# Side-chain changes in a minibinder against carbon monoxide dehydrogenase subunit G

The binder covered a largely hydrophobic surface where strands and loops meet a helical stretch bearing lysine and arginine side chains. This surface belongs to the target, carbon monoxide dehydrogenase subunit G from Burkholderiales. Every structure and outcome here was computed, and none was measured.

Target sequence: MNITGERQLAVDRQAAWESLFDPAILQQCIPGCVSVEREDETRYRAVVVMAIGPVKARFSGTFAIADAQAPGRCRLVFEGSGGAAGLAKGGADVVLDPADGGTRLAYDAQAQVAGKLAQVGARLIEGVARKLAGEFFDRFETAVTAGQT

Starting binder sequence: GPIANALDAKALKHFNGDRAIMENNGISRNDKMRASRDMMNKLLTIIKQTKKAIKETDPGDKKELQDLRDLLIWLRVLYVGAYQLLQALEDQQ

Here is the predicted structure of the unmutated complex.
């Protein structure tokens, strides 16, 4: 399955590109993220706690920026664990183009699950993945705009 | 163990029932949202039952306790997933 979307960013392409590698911005983009630690130039470790009413679910994982062609395209690759709930993995191809006095960001993402998560079924996994990908890039747009000086 | 297995089967039965409603393109958005809320409520009940089972299980039954703790982790993830689907449906308005 492919989860696609576009955003118009109010910053130039170089600024948008640099924001993709900024752990502080990445932490803002992931709902419930309590930490993002950079392991090297392209790899990161993150911890997420999703708290909904009386329920908390903890996820941990890594992601990397691969196939970077600065400042216009890369692939985000992730793998995460919900512990006994199983694994999720996937990636997103990201393209940045100058447009309308700023930058058009386009993404094409996919995700797969393993372990007990596979019992949820592909349609629900796609729905959750679509929601989370949209949230990530909504927050990215907001974060890069707020960083303008 | 058998207590964790029974609770897991109950959760899966409820989940599959509400999932079938949410995946049916012939059902209204409001009915899908109601199914998502129903799923969350049922999962919360089973989470509470699982926590109670952990408290009541013999500390020496390490297998059952581990299975119950693993189930609790799973139920929490399901609950958060159901919440995300409800939010996605609400955002379509």
């Amino acid at each position: 399955m492919n989860i696609t979307g576009e955003r118009q960013l109010a910053v130039d392409r170089q600024a948008a590109w640099e924001s993709l590698f900024d752990p502080a911005i990445l932490q803002q983009c992931i709902p419930g993220c309590v930490s993002v630690e950079r392991e090297d130039e392209t790899r990161y470790r993150a911890v997420v706690v999703m708290a909904i009413g009386p329920v908390k679910a903890r996820f941990s994982g890594t992601f990397a920026i691969a196939d970077a062609q600065a400042p216009g395209r890369c692939r985000l690759v992730f793998e995460g664990s919900g512990g006994a709930a199983g694994l999720a993995k996937g990636g997103a191809d990201v393209v940045l183009d100058p447009a309308d006095g700023g930058t058009r960001l386009a993404y094409d993402a996919q995700a797969q699950v393993a372990g007990k998560l596979a019992q949820v079924g592909a349609r629900l996994i796609e729905g959750v993945a679509r929601k989370l990908a949209g949230e990530f890039f909504d927050r990215f747009e907001t974060a890069v705009t707020a960083g303008q000086t | 163990g058998p207590i964790a297995n029974a609770l897991d089967a109950k959760a899966l039965k409820h989940f599959n029932g509400d999932r079938a409603i949410m995946e049916n393109n012939g059902i209204s958005r409001n009915d899908k949202m109601r199914a998502s809320r129903d799923m969350m409520n049922k999962l919360l009940t089973i989470i509470k039952q699982t926590k109670k089972a952990i408290k009541e299980t013999d500390p020496g039954d390490k297998k059952e306790l581990q299975d119950l703790r693993d189930l609790l982790i799973w139920l929490r993830v399901l609950y958060v997933g159901a919440y995300q689907l409800l939010q996605a449906l609400e955002d379509q308005q």

Helix 3 of the 93-residue binder lay across the target's strands and helices, while helix 1 ran beside target K116, V120, R123 and L124. Each trial changed the best design so far, called the reference, and was compared with it. The starting binder was the first reference.

## Trial 1: I73H/L85F

With I73H/L85F, computed binding stayed about level, and the reference was kept. Binder I73 had rested on target A84, whereas H73 hydrogen-bonded to the backbone of target G82. Binder L85 had covered target L124, G127 and V128, but F85 reached only L124. The new bond may have offset the lost packing.

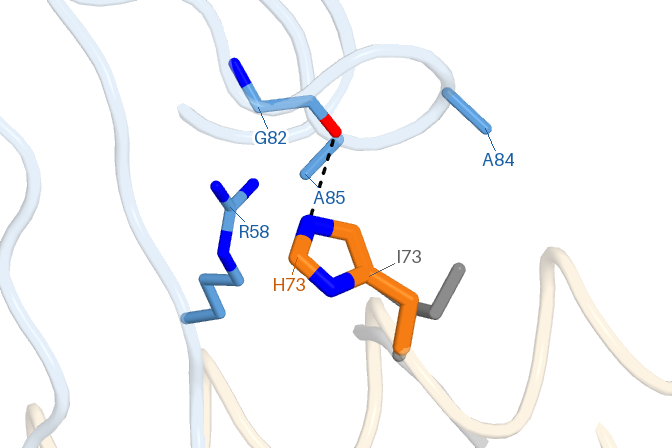
I73H beside target G82, A84 and A85, with the old side chain in gray, the new one in orange and target residues in blue. Dashes in these pictures mark polar contacts in a single prediction; the text goes by what most predictions agree on, which may be fewer bonds.

## Trial 2: W74Y/V77F

W74Y/V77F scored far below the reference and was dropped. Binder W74 had nestled against target A85, K116, L117 and V120, and binder V77 against target F59 and A85. The variant could not be placed reliably. Tyrosine may cover too little of this patch, or phenylalanine may crowd a space suited to valine.

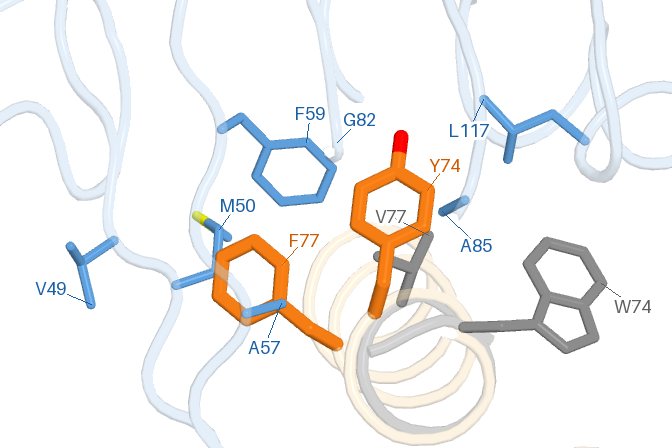
W74Y/V77F laid onto the reference pose, near target M50, F59, A85 and L117.

## Trial 3: Y79Q/D91E

Y79Q/D91E brought a large predicted loss and was set aside. In helix 3, binder Y79 had lain against target strand residues I52 and V55, while binder D91 formed a salt bridge with target K131. No dependable pose emerged. Since glutamate preserves the charge, losing the aromatic ring seemed the likelier cause, though neither change was tested alone.

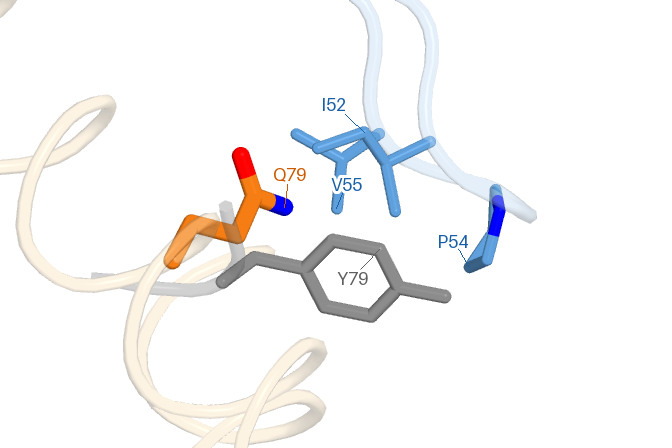
Y79Q with target I52, P54 and V55.

## Trial 4: L12F

L12F left the modelled interaction essentially unchanged and was not adopted. At this helix 1 position, leucine and phenylalanine both merely grazed target Q119, so the larger ring apparently found nothing more to bury.

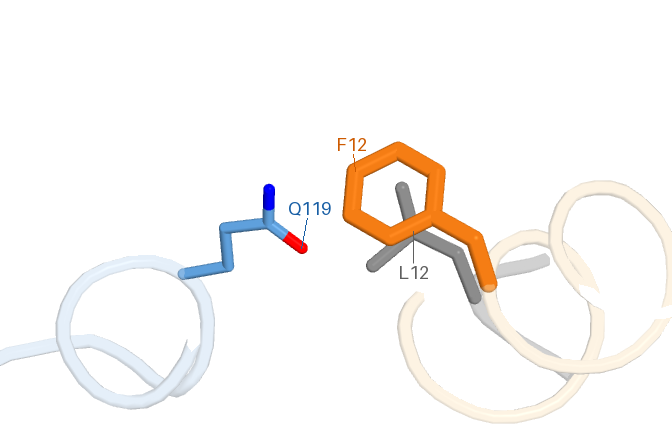
L12F next to target Q119.

## Trial 5: E23D

E23D scored about level with the reference, which stayed in place. Binder E23 had made a backbone hydrogen bond to target R123 and leaned on both R123 and L124. The shorter aspartate kept the R123 interactions and lost L124, suggesting that this bit of packing mattered little.

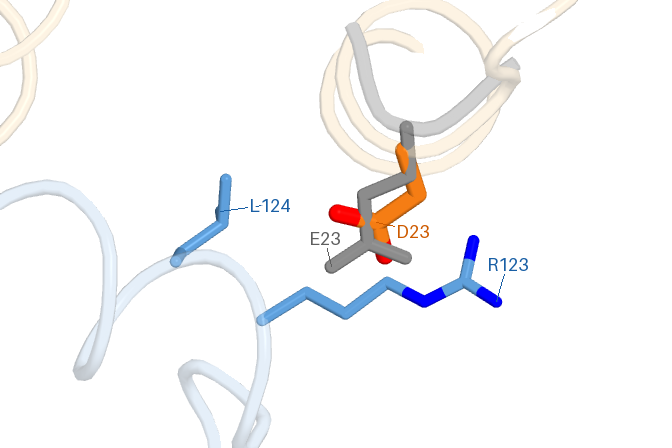
E23D alongside target R123 and L124.

## Trial 6: E23Q/W74Y

The modelled interface deteriorated sharply with E23Q/W74Y, and the pair was discarded. Binder E23 had adjoined target R123 and L124, and binder W74 had spanned target A85, K116, L117 and V120. The variant's placement was too uncertain to read new contacts. Sharing W74Y with trial 2 pointed to the tryptophan's broad ring as important, although removing a negative charge near R123 could also have contributed.

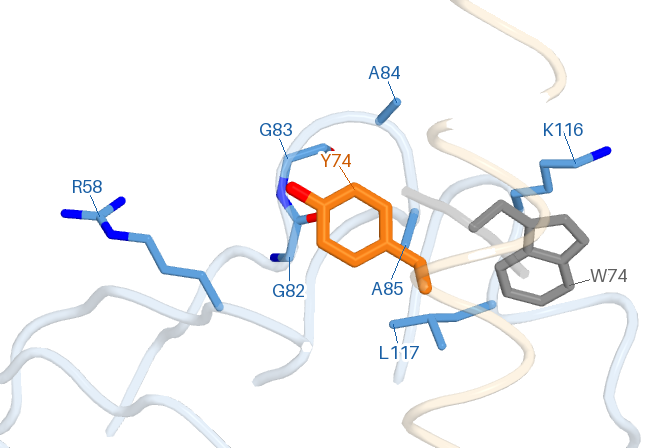
W74Y superimposed on the reference pose, among target A84, A85, K116 and L117.

## Trial 7: Q84I

Q84I made the modelled interaction much stronger, and this variant became the reference. In helix 3, binder Q84 had pressed against target V128 and L132. Isoleucine retained these neighbours and added packing against target K131. The likely explanation was a better chemical match: an amide is costly to bury without hydrogen-bond partners, whereas a branched hydrocarbon suits valine, leucine and the nonpolar stem of lysine.

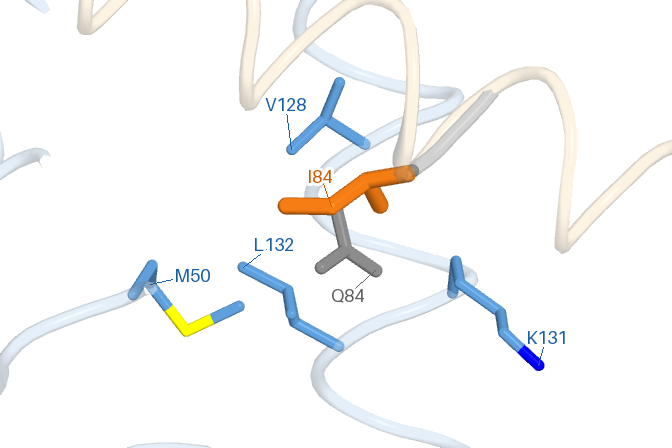
Q84I among target M50, V128, K131 and L132.

## Trial 8: E23N/I84D

Computed binding went down steeply with E23N/I84D, so neither change was kept. Binder D84 formed a salt bridge with target K131 but gave up isoleucine's packing. Binder N23 only brushed target R123, without the earlier backbone hydrogen bond. The pose shifted, bringing binder A11 and L12 onto target L117 while parting binder D8 from target K116 and binder R19 from target V120 and L124. The new ion pair probably could not repay putting a charge in a hydrophobic site, though E23N may have shared the blame.

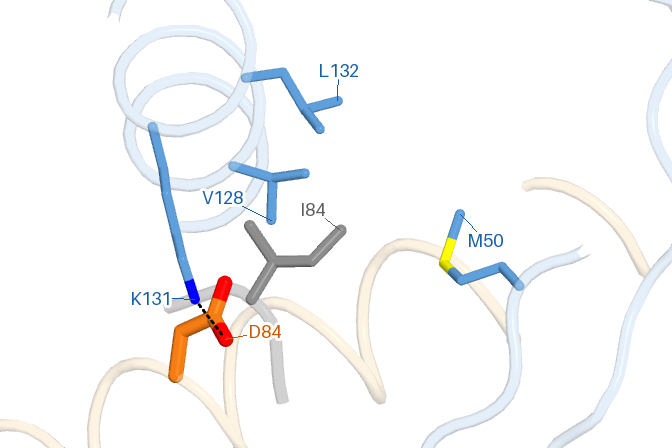
I84D with target M50, V128, K131 and L132.

## Trial 9: D8E/R19N

D8E/R19N scored below the reference and was rejected. Binder E8 preserved the salt bridge to target K116. Binder R19 had hydrogen-bonded to the backbone of target V120 and lain along L124, but N19 scarcely reached target G121 and L124. Binder M22 and E23 also lost hold of L124, suggesting that the long arginine helped seat helix 1.

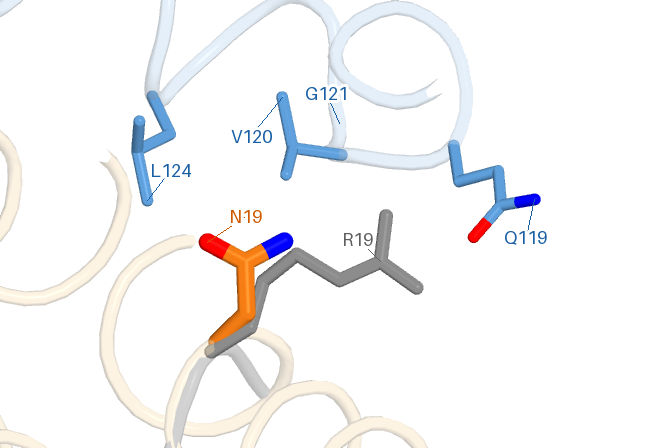
R19N near target V120, G121 and L124.

## Trial 10: R19S/M22Q

R19S/M22Q made the modelled interaction far weaker, and the reference stood. Binder R19 and M22 had both covered target L124, with R19 also bonding to the target's V120 backbone. The variant had no trustworthy pose. A short serine and a polar glutamine plausibly removed much of the nonpolar cover over L124.

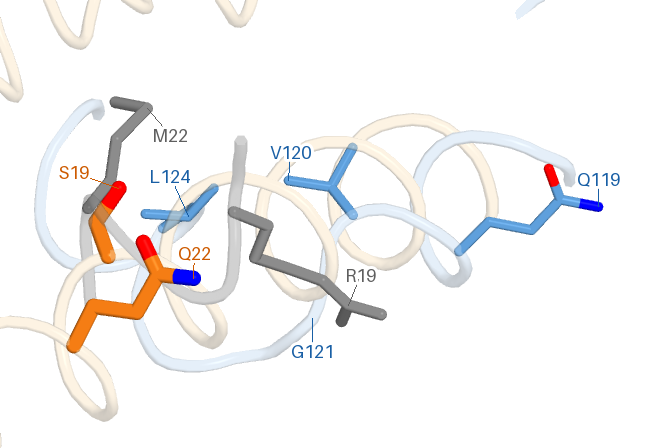
R19S/M22Q overlaid on the reference pose, beside target V120, G121 and L124.

## Trial 11: N25G/L85K

A predicted loss followed N25G/L85K, which was not carried forward. In the reference, binder loop residue N25 only skimmed target R123, and glycine made no lasting contact. Binder K85 still met target L124 but lost leucine's packing on G127 and V128. A charged side chain probably suited this nonpolar helix face poorly, though glycine may also have loosened the loop.

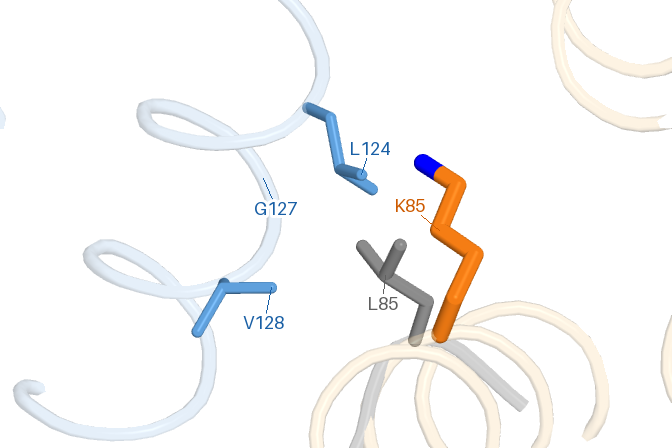
L85K facing target L124, G127 and V128.

## Trial 12: F15Y/N25D

The modelled interface improved with F15Y/N25D, and both changes joined Q84I in the reference. Binder F15 had contacted target V120 and L124. Tyrosine gave up L124 but stayed against V120 and hydrogen-bonded to its backbone. Binder D25 turned a glancing contact with target R123 into a salt bridge, and binder R19 gained packing on V120. Either new polar interaction could have helped, since each supplied a partner for a target group with little change in size.

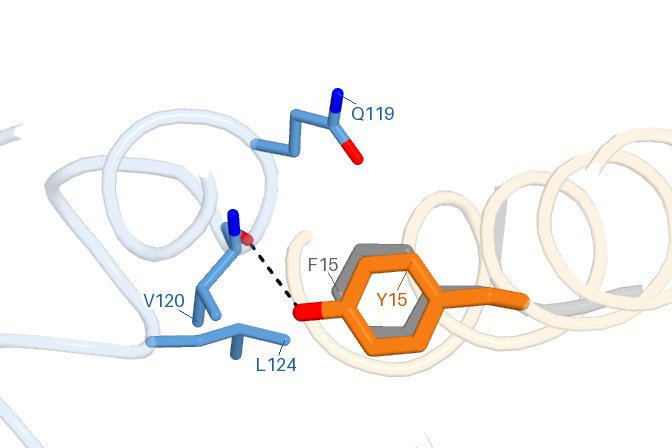
F15Y beside target Q119, V120 and L124.

## Trial 13: D18Y/G81I

With D18Y/G81I, computed binding went up, and the pair entered the reference. Binder position 18 in helix 1 had no persistent target contact before or after. In helix 3, binder G81 had hardly reached target V128, whereas I81 settled against target V120. Filling space beside a hydrophobic residue was the more visible explanation, but an indirect effect of Y18 remained possible.

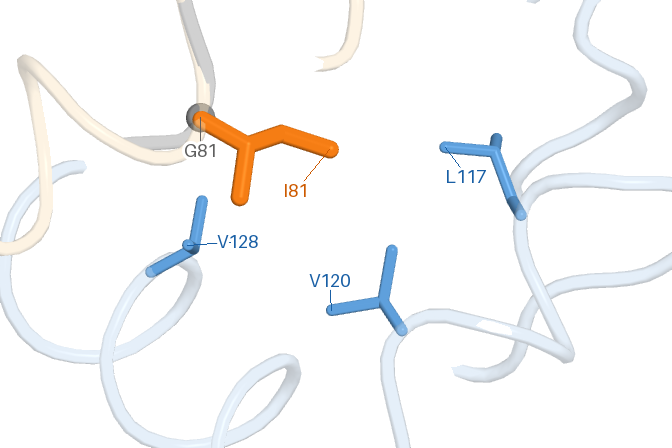
G81I among target L117, V120 and V128.

## Trial 14: L12T

L12T produced neither a clear predicted gain nor a loss, so leucine stayed. Binder T12 lost the faint contact with target Q119, consistent with a peripheral position that contributed little.

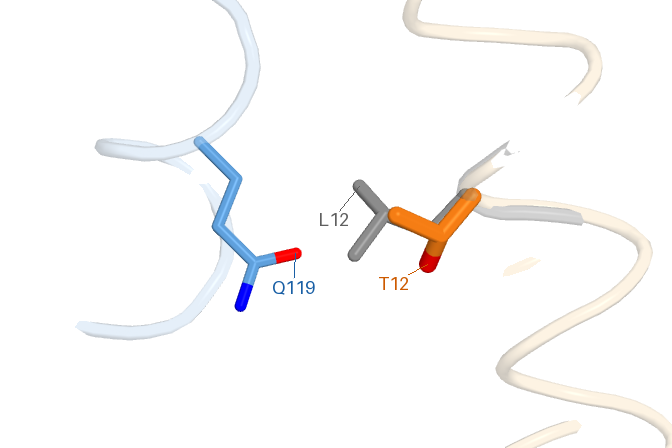
L12T near target Q119.

## Trial 15: L12A/Y83V

L12A/Y83V scored on a par with the reference and was not retained. Binder A12 lost leucine's light touch on target Q119, while binder V83 met target I52 as tyrosine had. Elsewhere, binder R76 gained contact with target K56, and binder L44 left target P54. A small hydrophobic side chain appeared sufficient at position 83.

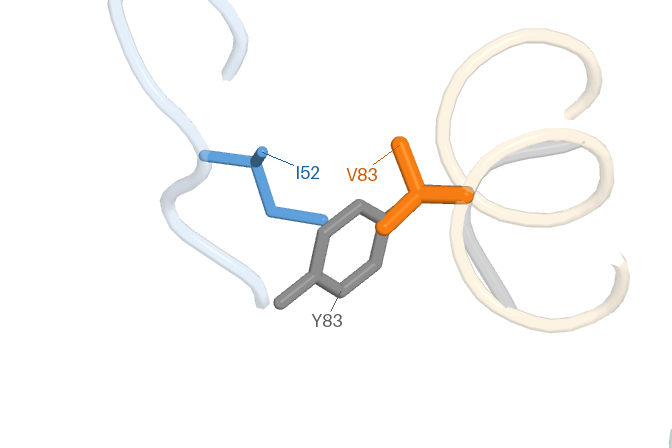
Y83V next to target I52.

## Trial 16: L12F/Q87M

The modelled interface held steady with L12F/Q87M, leaving the reference unchanged. Before and after, binder position 12 just grazed target Q119, as binder position 87 did target K131. Extra hydrophobicity presumably offered little at such marginal contacts.

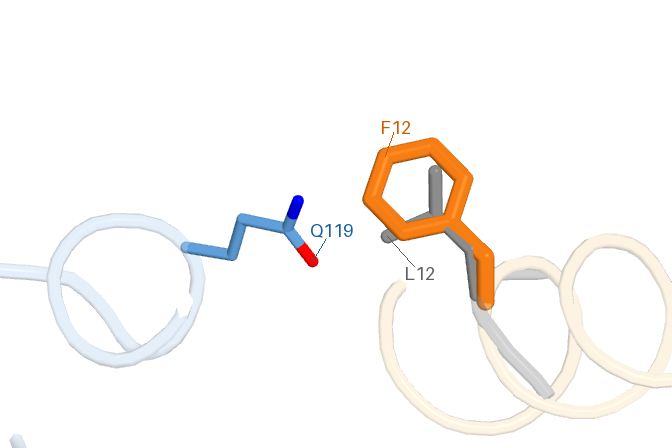
L12F alongside target Q119.

## The resulting design: F15Y/D18Y/N25D/G81I/Q84I

The best design overall came from trial 13 and included the changes from trials 7 and 12. It scored far above the starting binder, and its interface was predicted with confidence.

Final binder sequence: GPIANALDAKALKHYNGYRAIMENDGISRNDKMRASRDMMNKLLTIIKQTKKAIKETDPGDKKELQDLRDLLIWLRVLYVIAYILLQALEDQQ

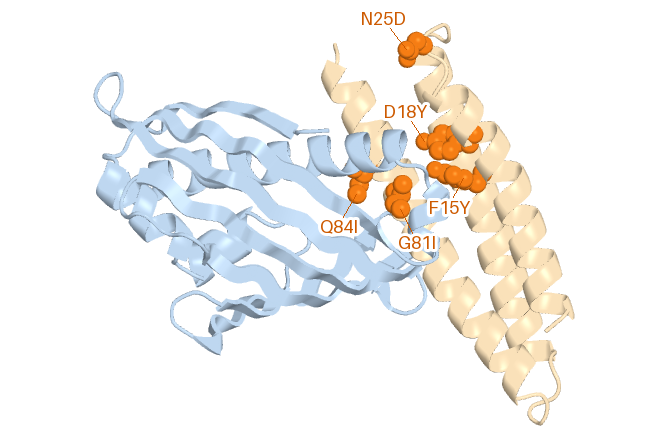
The whole final complex, with the target in pale blue, the binder in pale orange and the side chains that differ from the start as orange spheres.

## What this target wants from a binder

The predictions favored a hydrophobic face on binder helix 3. The clearest evidence was for isoleucine at position 84, against target V128, K131 and L132. Around it, the preferred binder had I81 on target V120, L85 on the target helix, a broad W74 and compact V77 near target A85, and an aromatic Y79 on target I52 and V55. Support for those residues came only from paired changes.

On helix 1 and the following loop, the predictions favored long side chains at binder R19 and M22 over target L124, and Y15 bonding to the target's V120 backbone together with D25 opposite target R123. Acidic binder residues D8 and D91 paired with target K116 and K131, respectively. Binder positions 12, 83 and 87 tolerated the changes tried, and position 23 accepted either acid.

The predictions disfavored variants that put a charge at binder position 84 or 85, shrank W74, enlarged V77, or swapped Y79, R19 or M22 for shorter or more polar residues, although each of these changes came with another. Overall, they favored added hydrogen bonds and salt bridges only where the hydrophobic centre of the interface stayed covered.